The starting design was a nanobody directed at a BrnT family toxin from Polynucleobacter, and it met the target through CDR2 and CDR3. The structures and binding outcomes described here came from prediction, not experiment. Residues are numbered sequentially along each chain, without an antibody scheme.

Target sequence: MNNLLLQLNELIEFDPQKRLQTLLLRDLDFARAGEIFADATATFVDVRSHYGECRYVTYGFLDDRLTVLVWTRREKKIRVISMRRANERENKKYSQRVG

Starting design: EVQLVESGGGLVQAGDSLRLSCTASGRTISDDSVAWFRQAPGKEREFVSVIIGLLGLTDYADSVRGRFSISADSAKNTVYLQMNSLKPEDTAVYYCAVWSALLVLNTRGEKNYDHWGQGTQVTVSS

The two are predicted to dock like this:
């Protein structure tokens, strides 16, 4: 386990109710966000970010499927906002793993 | 165009300290991954340390952990490597490198880095 991932995992937080909803509706668990970061291929600033809060989009693999994680930085924490599987266009663009 | 300039190298004795600087021009690097690599004569270039600026995450090669410290000054667009308790084995050309990918943790692979400085020589005598 690399030292960066250990540091990052300590920073992850999320709304428990939204975690449950996403798990039930999409079979994706916010608590597994660290696995997505561990196998991330790209992170961007979300161009749709609204005033007062900067959002980030991370592409990474969960169970060998490219997954999209939307999060924000709050007081040095990573606040997970949403999680979904990547669509076809995103898979074409962001599936090349970083060595 | 991004340019990286290392400074602060020199000749020191074992046990001394030295601080390297890596200053960027042409682009703000405050959120980037900025790493130090080093190459000793006759050896392959090796990872030394990295800072992921977006969250301030840091990592170190085992050979320097506890002796070296990486930090950043965003106002000066500069990353520092503080090298304490220097050993002859630390003798090398030190390079800084930047990778604009935000928060991607594969930071030890030199092939990931987009831009490199010219290097600064550090020589540690017995």

The interface was largely hydrophobic. In CDR2, I52, L57 and D59 rested on the target's helical L4 and L8, while the T58 backbone hydrogen-bonded to target N3 and Q7. Binder L54 and L55 covered the target's strand residues Y56, W71, R73 and I78. In CDR3, L103 reached target L8, F37, T43 and W71, and L105 lay against target L5 and L8.

The first step combined I52Y, L57M, L103G and T107L, a change predicted to hurt binding badly. M57 spread across target L4, Q7 and L8, but Y52 and L107 kept little hold on L4. Glycine at 103 gave up target L8, F37 and W71, probably leaving that hydrophobic surface unfilled.

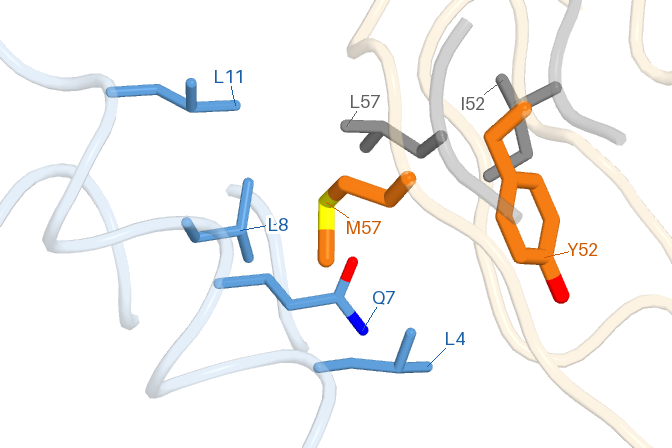
L57M and I52Y near target L4, Q7, L8 and L11, with old side chains gray, new ones orange and target residues blue. Only one of the repeated predictions is pictured each time, with dashes for its possible hydrogen bonds; the text counts only contacts that most of the models share.

Where W99K, L102Y, L103Y and L105W were made, predicted affinity fell steeply. The variant could not be placed reliably. Aromatic rings may have been too bulky for the space the CDR3 leucines had occupied, and lysine put a charge where tryptophan had met target V98.

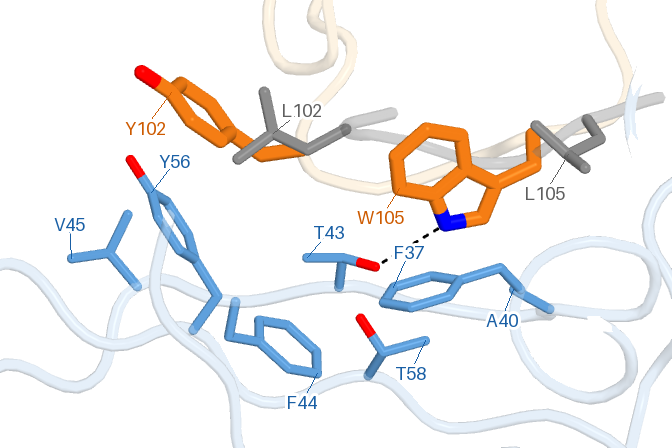
L105W and L102Y near target F37, A40, T43, F44 and Y56.

With L57V, L102P, V104S and N106D, the binder was expected to bind far less tightly. Proline, which has no backbone NH, lost the hydrogen bond from position 102 to target T43, while S104 and D106 only grazed the target. The unchanged binder L103 left target L8 and W71, suggesting that CDR3 had shifted.

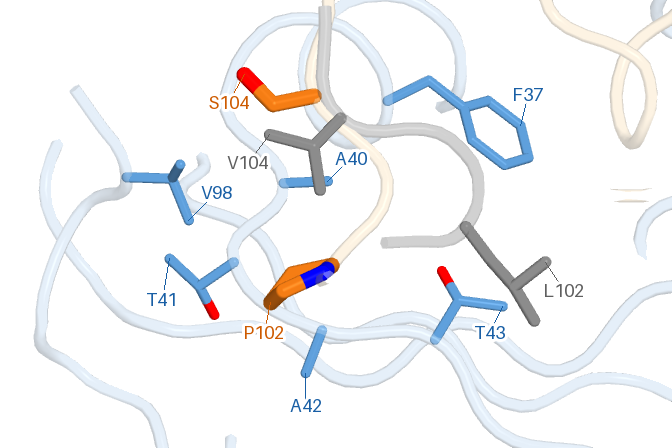
L102P and V104S near target F37, A40, A42, T43 and V98, with the old binder laid onto the new pose.

D59Q with N112F severely impaired predicted binding. Binder D59 had rested on target L4, and N112 had skimmed V98 and G99. No dependable pose emerged, and those modest contacts did not explain so large a loss.

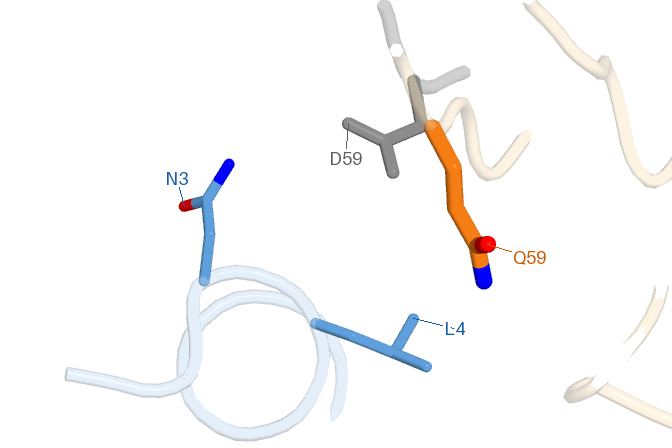
D59Q beside target N3 and L4.

The S33T and V104N change was predicted to help binding. Position 33 made no lasting target contact with either side chain. At 104, valine's contacts with target A42 and V98 gave way to a hydrogen bond from asparagine to the A40 backbone, which may have anchored CDR3. Binder L55 also moved from target R73 to L11 and K77. Neither replacement was tried alone, and both entered the parent sequence.

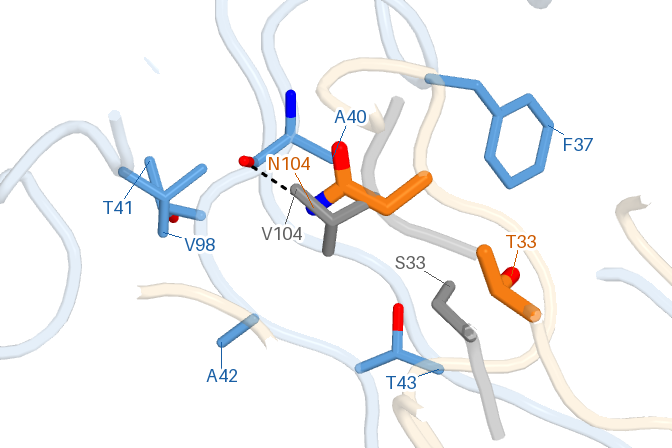
V104N and S33T, with target F37, A40, T41, A42, T43 and V98.

Where L57A and T58K were made, computed affinity dropped sharply. Alanine still touched target Q7 but no longer reached L8, and position 58 lost its backbone bond to target N3. Binder L55 also let go of target L11, K76 and K77, so CDR2 appeared to have loosened.

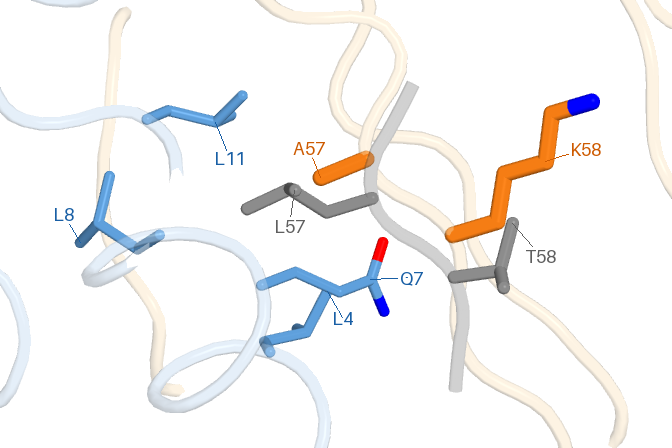
T58K and L57A near target L4, Q7, L8 and L11.

With L54T, D59E, L103M and L105I, much weaker binding was expected. E59 added a hydrogen bond to the target's M1 backbone, but T54 lost target W71 and its backbone bond to R73. M103 lost target I78, and I105 lost both side-chain and backbone contact with F37. Staying hydrophobic in CDR3 did not preserve the fit.

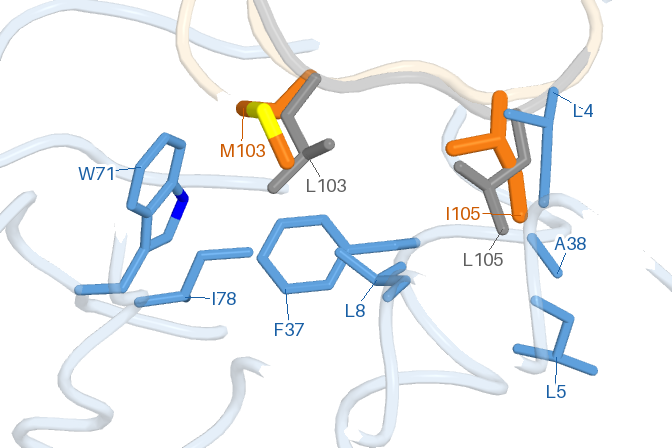
L105I and L103M among target L4, L5, L8, F37, A38, W71 and I78.

D31E, G53L, L57F and L105V together greatly weakened modelled binding, and the pose became uncertain. In the parent sequence, D31 formed a salt bridge with target R73, and L105 sat among target L4, L5, L8, F37 and A38. A longer acid and a shorter valine could each have disturbed those arrangements.

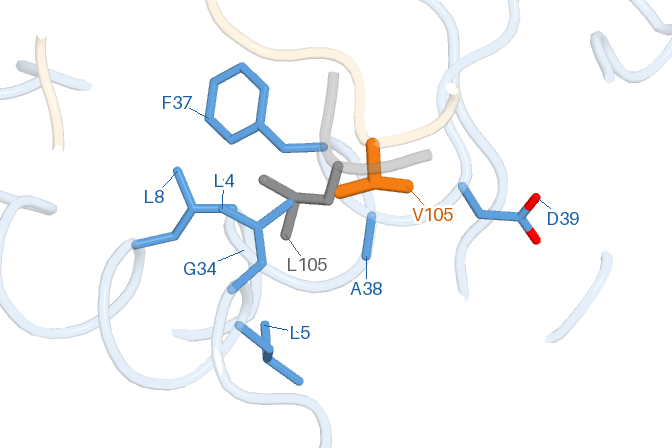
L105V among target L4, L5, L8, F37 and A38.

The L55I and L105G change was predicted to hurt binding heavily. I55 kept target I78 but lost L11, K76 and K77. G105 formed backbone hydrogen bonds with target F37 and D39, yet these apparently could not make up for the hydrophobic contacts lost at the two positions.

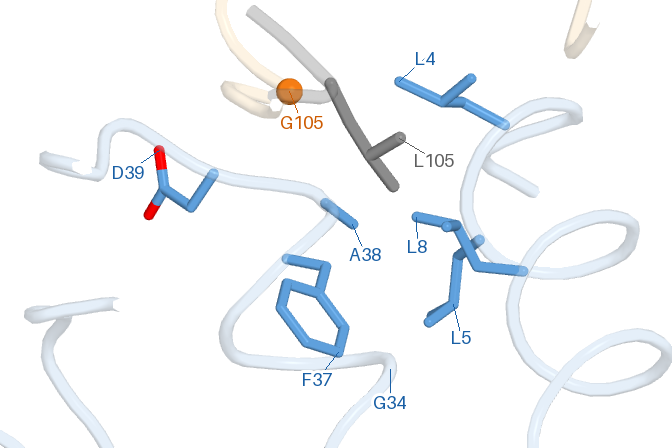
L105G near target L4, L5, L8, F37, A38 and D39.

Where L57Y, T58N, L103E and T107S were made, modelled affinity fell a long way. No credible placement was found. Glutamate would have brought a charge against target F37, W71 and I78, where burying it should be costly, though the other replacements may have contributed.

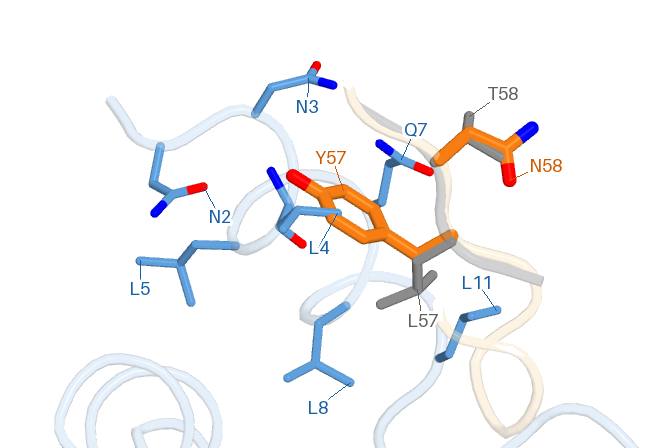
L57Y and T58N near target N3, L4, Q7 and L8, with the variant laid onto the earlier design's pose.

With L54I, L55Y, L103Y and L105I, the binder was expected to bind much less tightly. I54 and I105 kept most of the leucines' contacts. Y103, however, withdrew from target W71 and I78, while Y55 left L11, K76 and K77 for L8, F37 and W71. The ring at 55 seemed to have taken over the place of binder L103, and binder T58 and D59 lost their bonds to target N3.

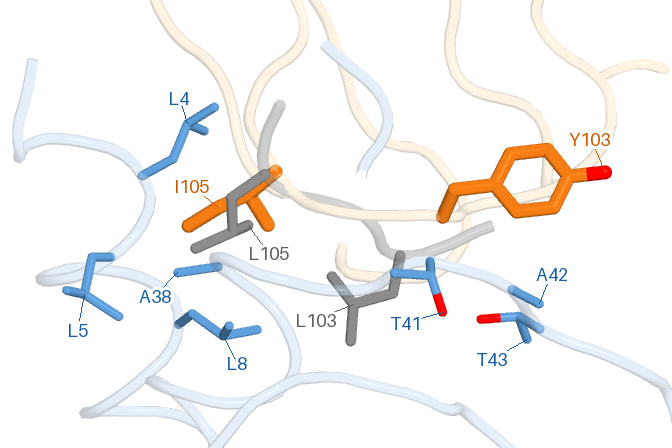
L105I and L103Y near target L4, L5, L8, A38 and T43.

G53L, L54F, L57I and N106S together were predicted to improve binding. F54 lost the backbone bond to target R73 but added I78 to its contacts with W71 and R73, plausibly because a broad ring suited that strand surface. I57 traded target L8 for L4, and binder L102 gained target W71. L53 and S106 only brushed the target. No replacement could be credited separately, and all four joined the parent sequence.

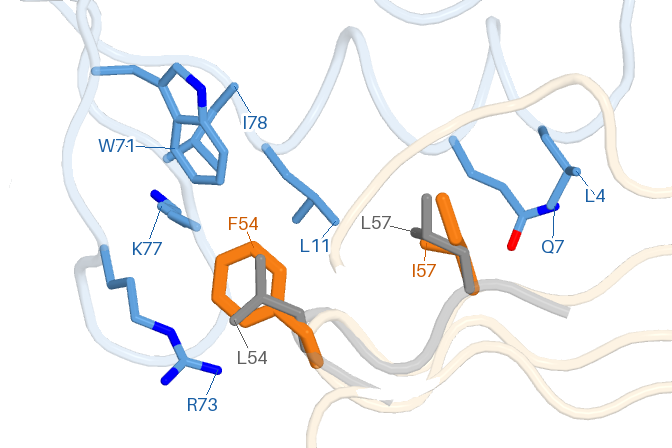
L54F and L57I near target L4, Q7, W71, R73 and I78.

The D31Y, L53A, L103Q and L105F change was predicted to hurt binding severely, leaving no trustworthy pose. Tyrosine removed the charge that had paired with target R73. Glutamine made position 103 polar, and phenylalanine may have crowded the site between the target's helices.

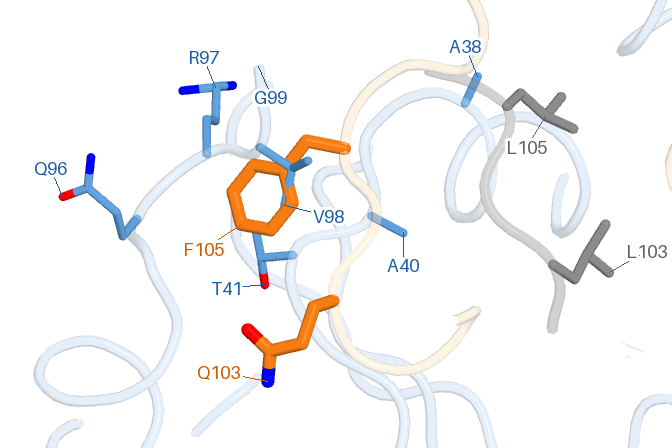
L105F and L103Q near target A38, A40, T41 and V98, with the variant laid onto the earlier design's pose.

Where T58L, L103W, N104H and N112Q were made, predicted affinity plunged. The binder found no convincing position. Tryptophan may have overfilled the space beside target F37 and W71, and histidine may not have reproduced asparagine's bond to the target's A40 backbone.

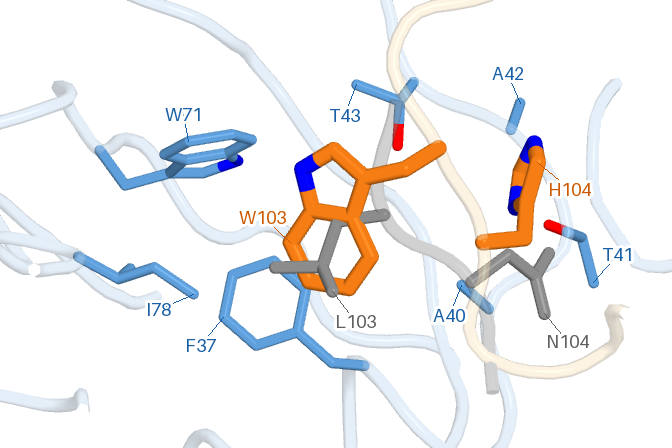
L103W and N104H near target F37, A40, W71 and I78.

With I52F, L53F, I57F and T58S, far looser binding was expected, and the pose was unresolved. Binder I52 and I57 had both rested on target L4, so adding several rings may have crowded CDR2 against that helix.

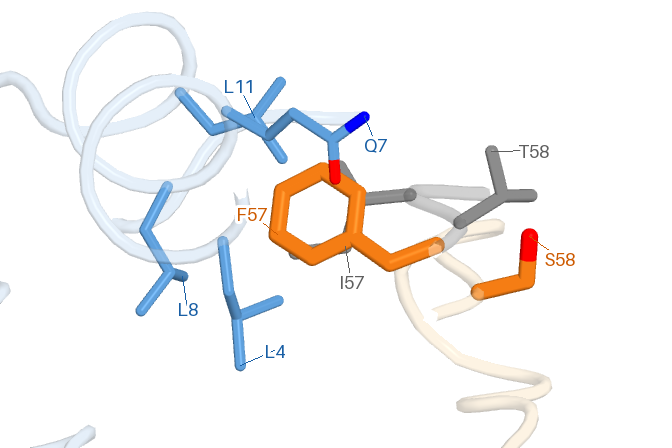
I57F and T58S beside target L4, Q7, L8 and L11.

V50Y with L55N greatly impaired computed binding. Y50 made no lasting contact where valine had grazed target L4. N55 kept target L11 and K76 but lost K77, and its amide was presumably a poorer partner for their nonpolar atoms. Binder I52 and I57 also left target L4, and F54 left I78.

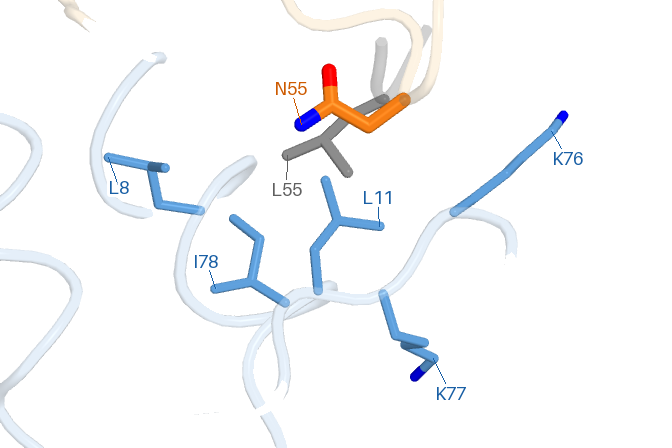
L55N near target L8, L11, K76, K77 and I78.

The D59I and L103F change was predicted to hurt binding substantially. I59 still touched target L4 but could not hydrogen-bond to N3. F103 kept target F37 and W71 while losing L8 and I78, suggesting that a flat ring fitted less well than branched leucine.

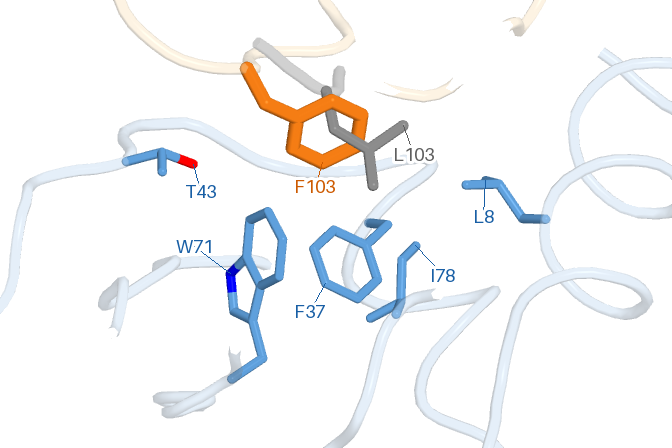
L103F among target L8, F37, T43, W71 and I78.

The best design overall came from the twelfth step and carried S33T, G53L, L54F, L57I, V104N and N106S. It had a confidently modelled interface and was predicted to bind far better than the start.

Final design: EVQLVESGGGLVQAGDSLRLSCTASGRTISDDTVAWFRQAPGKEREFVSVIILFLGITDYADSVRGRFSISADSAKNTVYLQMNSLKPEDTAVYYCAVWSALLNLSTRGEKNYDHWGQGTQVTVSS

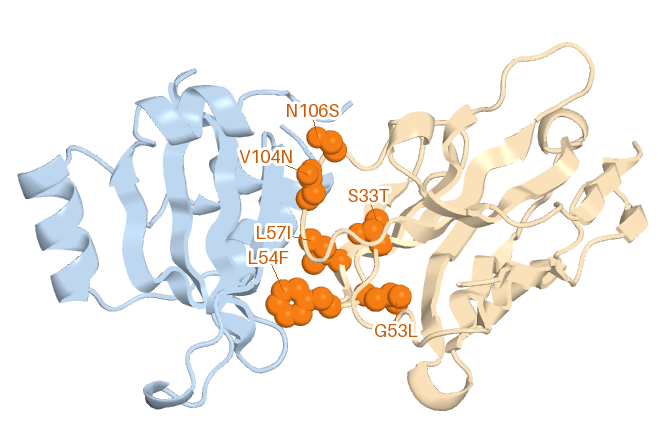
The final complex, with the target pale blue, the binder pale orange and side chains that differ from the start as orange spheres.

Every step changed several residues, so the preferences at individual positions remain inferences. The predictions favored leucine at binder 103, against target L8, F37, W71 and I78, and at 105, between the target's helices with a backbone bond to F37. Every variant that replaced either fared much worse, as did those replacing L55. Elsewhere in CDR2, the predictions favored phenylalanine at 54 over the target's strands, and isoleucine at 52 and 57 against target L4.

Around this hydrophobic core, the favored design held polar anchors: binder D31 to target R73, the T58 backbone to Q7, D59 to N3, and N104 to the A40 backbone. The predictions argued against giving up those anchors, putting glycine, polar or aromatic residues at 103, resizing 105, or placing rings at 52, 55 and 57.